# Substitutions in an antibody Fv modelled against a DUF86 protein

A glutamate on a loop of the target met two heavy-chain residues of the starting antibody at once, while the light chain lay across the neighbouring helices. The target was a DUF86 domain-containing protein from Planctomycetota. All structures and binding effects described here were computed, and none should be taken as a measurement.

Target sequence: MQPETRKFLYDVFQACEGLLEFTEGKNLADYKAELLLRSGVERQLMIIGEALSQAEKIDSNISNTISNIRQIVNLRNVIVHGYSTIENETIWGILQEHVPKLHEQVKILLGK

Starting Fv: VH: DVQLQESGPSLVKPSQTLSLTCSVTGDSISEGKWSWIRKFPGNRLEYMGYVDEDGDTYYNPSLKSRISITRDTSKNQYYLDLNSVTTEDTATYYCANGHLSYWGQGTLVTVSA VL: DIVLTQSPATLSVTPGNSVSLSCRASQSVEYNLHWYQQKSHESPRLLIKFAWIRHSGIPSRFSGSGSGTDFTLSINSVETEDFGMYFCQQGQNDTVTFGGGTKLEIK

Backbone model:
Amino acid sequence: MQPETRKFLYDVFQACEGLLEFTEGKNLADYKAELLLRSGVERQLMIIGEALSQAEKIDSNISNTISNIRQIVNLRNVIVHGYSTIENETIWGILQEHVPKLHEQVKILLGK
Amino acid sequence: DVQLQESGPSLVKPSQTLSLTCSVTGDSISEGKWSWIRKFPGNRLEYMGYVDEDGDTYYNPSLKSRISITRDTSKNQYYLDLNSVTTEDTATYYCANGHLSYWGQGTLVTVSA
Amino acid sequence: DIVLTQSPATLSVTPGNSVSLSCRASQSVEYNLHWYQQKSHESPRLLIKFAWIRHSGIPSRFSGSGSGTDFTLSINSVETEDFGMYFCQQGQNDTVTFGGGTKLEIK
């Protein structure tokens, strides 16, 4: 794995750890009510999408380990400000199902 | 949580105006888009249009100038008027939020002489 | 504008088996394709947003895949409560359209 690819994957890993920490002990009602939590989550999801996009451009083989990589990269494109804003329920589903999965997959790639 | 409920007549005569109300609780209609959708006999869904946070509207071109969607933010309600109806406008009418994630129960409107 | 073609029109299945429902768009919608279930006498229920993201509260036996023009809703181990109509829908702006639906029925 090239050093630059490893750097982007580490950025993904750190963002996943932040998301897991931010949401620990929270539920959907908390997420809907807490503007700071929503802002932090959206920021980390955008970081994940950008870092995965860059890592895939350098080393397309990471898609053999990271399931849904193209969908996760596209998530950045659907997280927008304004009338096209992704619903809180949808982001919460991503946080509960896909973030833990991505976290483990990136750990494997990094040898952690 | 967001709830939507349609109300209005279940029977309308041809050439009259079909008028429906959507009452919204758990969210303010002064934010976002608020939609009308109908389902014809035979399970075909048709998006009719929306009113947005600025009071601007979008209408499905297939409804031409027969459709009007308005709102009253003080009552947290928005409205559908469909002019000059025919029996082909017989359908179940739904209101829904702009993301189409919250829907009313639907109201069957029959257009018949 | 964008036509969504669902197939098959009717799908008969024995509970416990798995099925896949197809939606094809007349032009690329990227990931902007969503799936709904509608049971008899109920309003539509959002299942999958943006082709692959399960809506909150939807059982894990439902999943979505595809992008561009070809999309699939998969139901693993169909339960009796899953019978009904399934619709795909594209767009969140001025060009919202729905597919013609697939009826999922007991074999």

Numbering runs sequentially along each chain. Residues labelled heavy or light belong to the antibody, and unlabelled ones to the target. The starting design served as the first running best.

## Mutant 1: light Trp52Asn and Asn93Ile

This mutant carried asparagine in place of light Trp52, which packed against target Gln71, Ile72 and His98, and isoleucine in place of light Asn93, which made no steady contact. What the pair produced was much weaker predicted binding. No reliable pose emerged. Losing the large ring was the likelier cause, although neither substitution was tested alone.

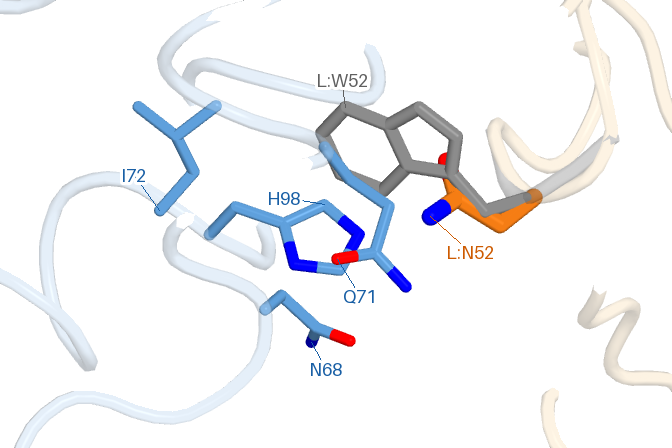
Light Trp52Asn laid onto the earlier pose near Asn68, Gln71, Ile72 and His98, with the old side chain gray, the new one orange and target residues blue. In every panel, a dashed line is a polar contact in that particular model; a bond that most other predictions lack is treated as absent in the text.

## Mutant 2: heavy His99Asn and light Ile53Lys

Asparagine stood in place of heavy His99, which rested on the target's loop glutamate, Glu87, and lysine in place of light Ile53, which lay against Thr90 and Ile94. Scored against the running best, the mutant was judged a far worse binder. It could not be placed with confidence, perhaps because lysine brought a charge onto a largely nonpolar patch.

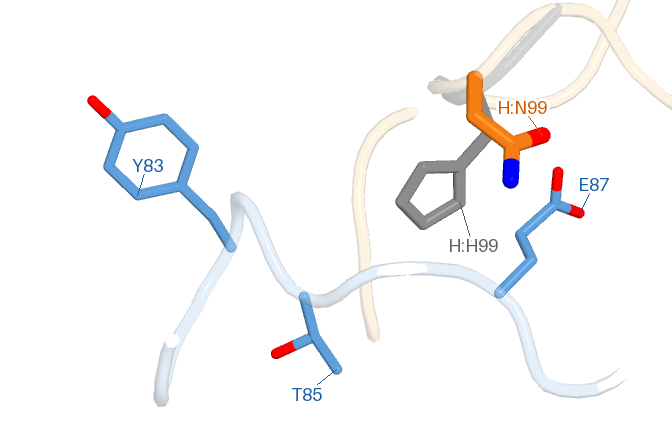
Heavy His99Asn laid onto the earlier pose near target Tyr83, Thr85 and Glu87.

## Mutant 3: heavy Tyr102Lys and light Ile53Thr

Lysine was put in place of heavy Tyr102, which packed and hydrogen-bonded with target Glu89, and threonine in place of light Ile53, the partner of Thr90 and Ile94. The model's guess was that this greatly weakened binding. The pose was uncertain. Threonine keeps isoleucine's branching but offers less hydrocarbon, and either that or the missing tyrosine may have been responsible.

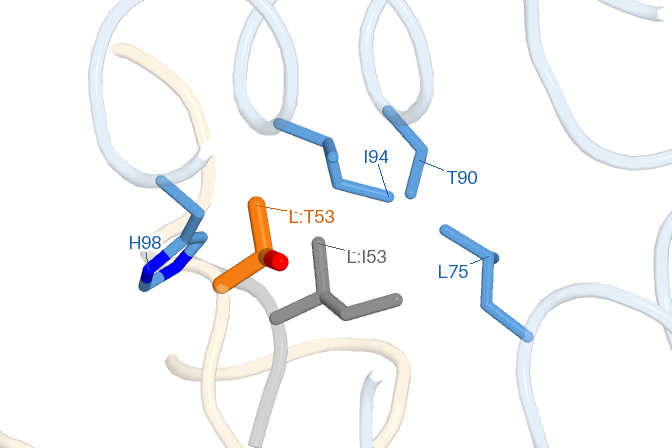
Light Ile53Thr with target Leu75, Thr90, Ile94 and His98.

## Mutant 4: light Lys49Asn and Phe50Ala

Here asparagine stood in place of light Lys49, a framework residue touching target Thr90, and alanine in place of light Phe50, which covered Val78 and Ile86. The pair was predicted to make the antibody bind much worse. No dependable complex was found. Shortening two adjacent side chains probably removed too much packing surface.

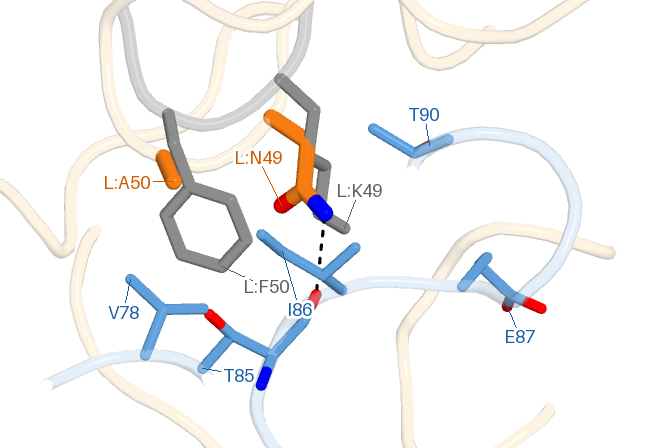
Light Lys49Asn and Phe50Ala with target Val78, Thr85, Ile86, Glu87 and Thr90.

## Mutant 5: heavy Ser101Gly and light Asn93Asp

This mutant had glycine in place of heavy Ser101, which hydrogen-bonded to target Glu87, and aspartate in place of light Asn93, which had no stable partner. For these substitutions, the model expected binding to fall. Glycine only grazed Glu87, and aspartate brushed Ser84 and Thr85. The loss of the serine hydroxyl was a plausible explanation.

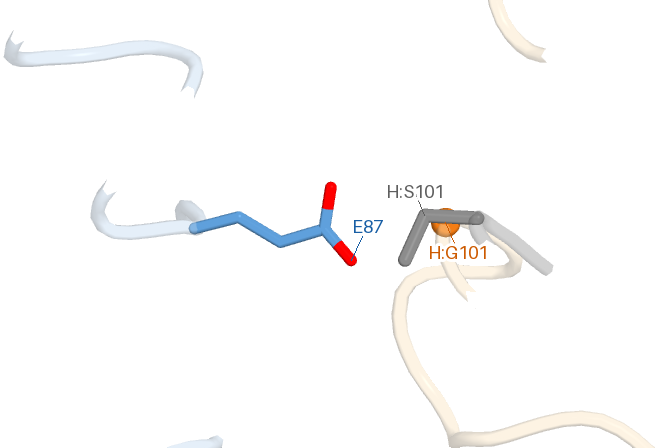
Heavy Ser101Gly with target Glu87.

## Mutant 6: heavy Ser101Lys and light Phe50Ser

Lysine in place of heavy Ser101, the hydrogen-bond partner of target Glu87, was combined with serine in place of light Phe50, the cover for Val78 and Ile86. The computed result was far weaker binding. No trustworthy pose remained. Lysine might in principle pair with glutamate, but a small polar serine probably served the two hydrophobic residues poorly.

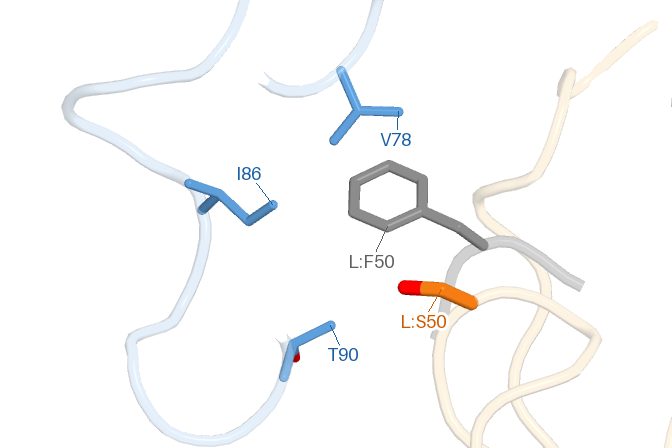
Light Phe50Ser with target Val78, Ile86 and Thr90.

## Mutant 7: heavy Ser101Asp and light Phe50Tyr

The same two positions, facing target Glu87 and the Val78–Ile86 patch, received aspartate in place of heavy Ser101 and tyrosine in place of light Phe50. Against the running best, modelled binding was judged much worse. The antibody found no convincing position. Aspartate may have repelled Glu87, or the tyrosine hydroxyl may have crowded the patch.

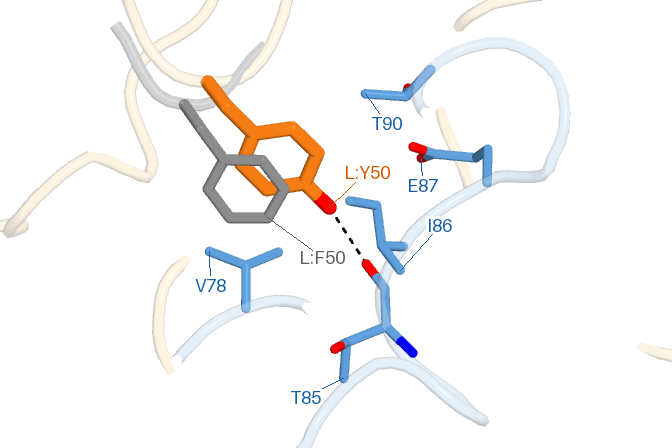
Light Phe50Tyr with target Val78, Thr85, Ile86, Glu87 and Thr90.

## Mutant 8: light His55Asp

The only substitution was aspartate in place of light His55, which packed against target Glu89. The prediction was that it sharply weakened binding. The pose became unreliable, and this time a single change was accountable. A carboxylate near Glu89 and Glu87 was probably repelled.

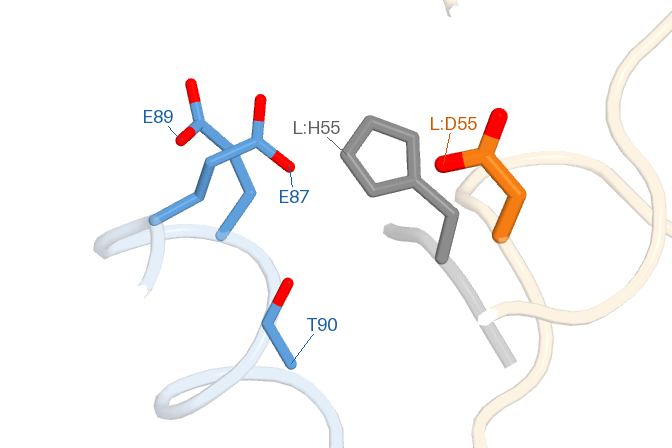
Light His55Asp with target Glu87, Glu89 and Thr90.

## Mutant 9: light Phe50Leu and Ser56Thr

Leucine stood in place of light Phe50, which lay on target Val78 and Ile86, and threonine in place of light Ser56, which skimmed Leu28 and Glu89. Together they made the antibody bind better in the model, and both entered the running best.

Leucine only lightly touched Val78, Ile86 and Thr90, threonine kept serine's faint contacts, and light Trp52 gained packing on Asn68. These contacts did little to explain the gain. A smaller but still hydrophobic residue at light position 50 may have let the loop settle.

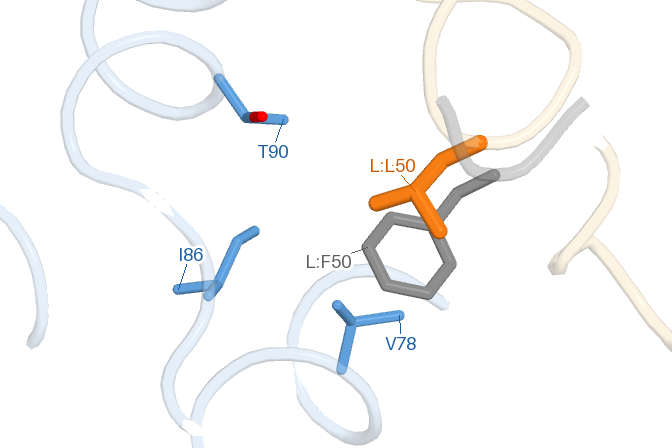
Light Phe50Leu with target Val78, Ile86 and Thr90.

## Mutant 10: light Tyr31Ile

This mutant had isoleucine in place of light Tyr31, which packed on target Gln71 and Asn74. The model expected binding to rise, and the isoleucine was carried forward.

It kept both contacts and added Leu75 and Val78, suggesting that a compact, branched hydrocarbon fitted this helix face better than a long ring. Light Glu30 also gained a hydrogen bond to Asn77, light Lys49 a salt bridge with Glu87, and light Leu50 firmer packing on Ile86. Heavy Tyr102 and light His55 ceased to pack on Glu89.

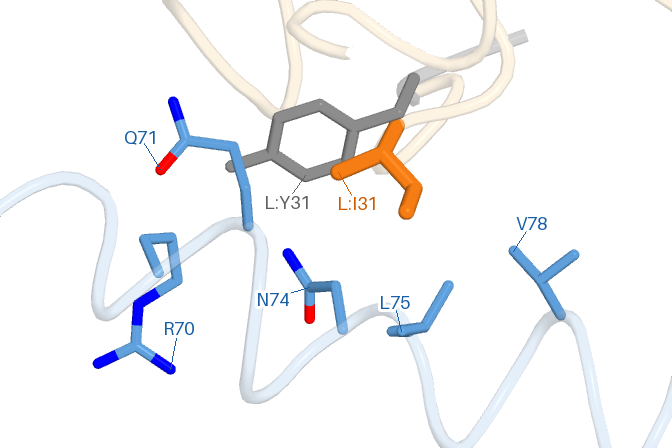
Light Tyr31Ile with target Arg70, Gln71, Asn74, Leu75 and Val78.

## Mutant 11: heavy Tyr102Asn and light Ile31Met

Asparagine was put in place of heavy Tyr102, by then only grazing target Glu89, and methionine in place of light Ile31, which touched Gln71, Asn74, Leu75 and Val78. What followed was much weaker predicted binding. Asparagine made no steady contact, methionine missed Val78, and light Glu30 lost its bond to Asn77. Shape may have mattered as well as hydrophobicity, though the two substitutions could not be separated.

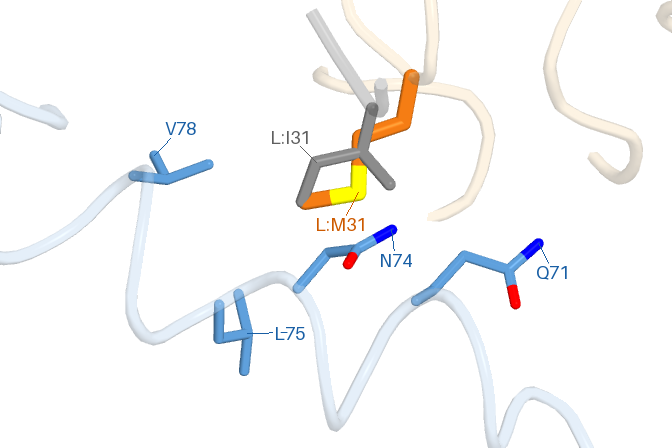
Light Ile31Met with target Gln71, Asn74, Leu75 and Val78.

## Mutant 12: light Trp52Phe and His55Trp

Phenylalanine stood in place of light Trp52, which packed on target Asn68, Gln71, Ile72 and His98 and hydrogen-bonded to the last. Tryptophan stood in place of light His55, which no longer had a steady contact. Scored against the running best, the mutant was judged the better binder, and both substitutions were kept.

Phenylalanine gave up one hydrogen bond to His98 but retained the backbone bond and the packing, and added Leu75. Tryptophan spread across Glu87, Glu89 and Thr90, plausibly covering their hydrocarbon portions without adding charge. Either could have supplied the gain.

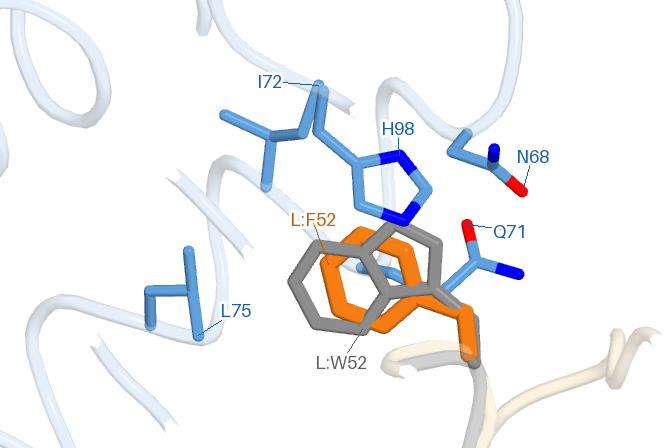
Light Trp52Phe with target Asn68, Gln71, Ile72, Leu75 and His98.

## Mutant 13: heavy Ser101Phe and light Ile31Asp

This mutant combined phenylalanine in place of heavy Ser101, still bonded to target Glu87, with aspartate in place of light Ile31, which spanned the helix from Gln71 to Val78. The model's guess was a large loss of binding.

Phenylalanine merely packed on Glu87, while heavy His99 gained a hydrogen bond to it and heavy Tyr102 lost one to Glu89. Aspartate bonded to Asn74 but abandoned Leu75 and Val78. The new polar contacts apparently did not repay the losses.

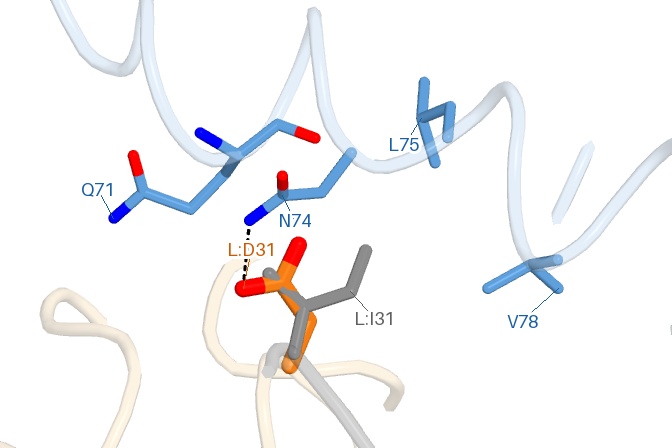
Light Ile31Asp with target Gln71, Asn74, Leu75 and Val78.

## Mutant 14: light Asn32Tyr and Lys49Trp

Tyrosine was put in place of light Asn32, which brushed target Val78, and tryptophan in place of light Lys49, which paired with Glu87 and packed on Thr90. The pair was predicted to make the antibody bind far worse. No credible pose was obtained. The salt bridge was no longer possible, and two bulky rings may have overfilled the interface.

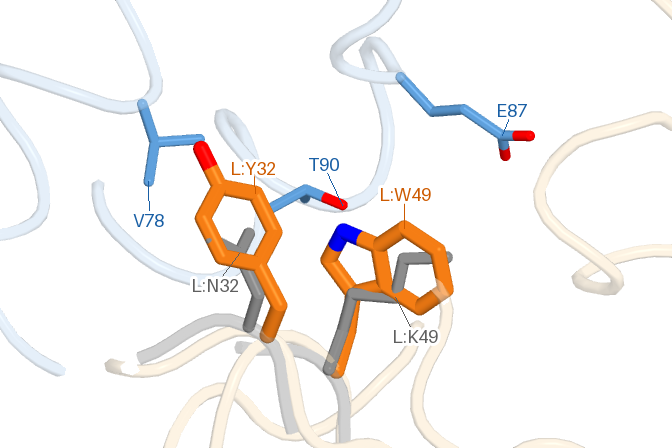
Light Lys49Trp and Asn32Tyr with target Val78, Glu87 and Thr90.

## Mutant 15: light Ile31Gln and Trp55Lys

Glutamine stood in place of light Ile31, whose reach included target Leu75 and Val78, and lysine in place of light Trp55, which covered Glu87, Glu89 and Thr90. Here the model expected binding to fall. Glutamine, like aspartate before it, bonded to Asn74 and lost both hydrophobic partners. Lysine scarcely reached Glu89, suggesting that opposite charge alone was no substitute for a broad ring.

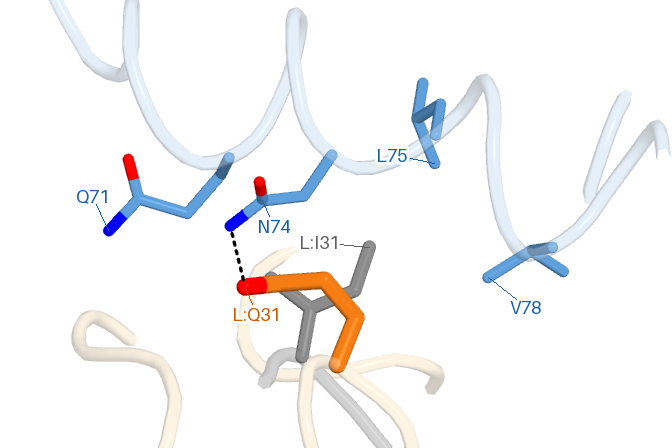
Light Ile31Gln with target Gln71, Asn74, Leu75 and Val78.

## Mutant 16: light Glu30Gln and Ile31Tyr

This mutant had glutamine in place of light Glu30, then just touching target Asn77, and tyrosine in place of light Ile31, which packed on Gln71, Asn74, Leu75 and Val78. The outcome was weaker computed binding.

Glutamine made no steady contact, and tyrosine packed only on Asn74. Light Lys49, Leu50 and Phe52 lost their packing on Thr90, Val78 and Asn68, respectively. The ring may have held the light chain away from the target, in keeping with mutant 10.

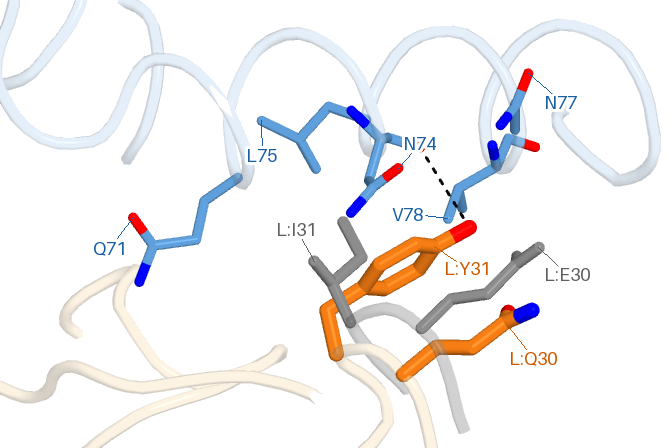
Light Ile31Tyr and Glu30Gln with target Gln71, Asn74, Leu75, Asn77 and Val78.

## The best design and what the target favored

Mutant 12 was the best overall, with a confidently modelled interface and predicted binding far better than at the start. Its five substitutions gave light Ile31, Leu50, Phe52, Trp55 and Thr56.

Final Fv: VH: DVQLQESGPSLVKPSQTLSLTCSVTGDSISEGKWSWIRKFPGNRLEYMGYVDEDGDTYYNPSLKSRISITRDTSKNQYYLDLNSVTTEDTATYYCANGHLSYWGQGTLVTVSA VL: DIVLTQSPATLSVTPGNSVSLSCRASQSVEINLHWYQQKSHESPRLLIKLAFIRWTGIPSRFSGSGSGTDFTLSINSVETEDFGMYFCQQGQNDTVTFGGGTKLEIK

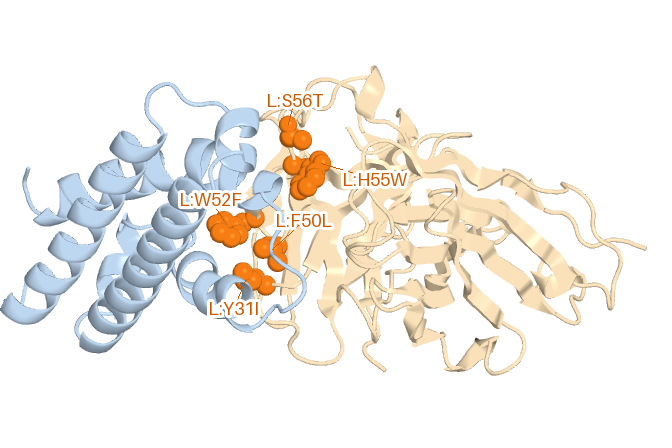
The final complex, with the target pale blue, the antibody pale orange and side chains that differ from the start as orange spheres.

On the target's helices, the predictions favored closely fitted hydrophobic side chains. Light position 31 did best with isoleucine, reaching Leu75 and Val78. Light position 50 suited leucine against Val78, Ile86 and Thr90, light position 52 an aromatic ring among Gln71, Ile72 and His98, and light position 53 isoleucine on Thr90 and Ile94.

Around the target's glutamates, the favored design offered hydrogen-bond donors and positive charge: heavy His99, heavy Ser101 and light Lys49 at Glu87, heavy Tyr102 at Glu89, and light Arg54 at Glu97. Light Trp55 added broad packing over Glu87, Glu89 and Thr90.

The predictions argued most directly against an acid at light position 55 and tyrosine at light position 31. Less certainly, because the substitutions came in pairs, they disfavored small or polar residues at light positions 31, 50, 52 and 53, and removal of the side chains that bonded to Glu87 and Glu89.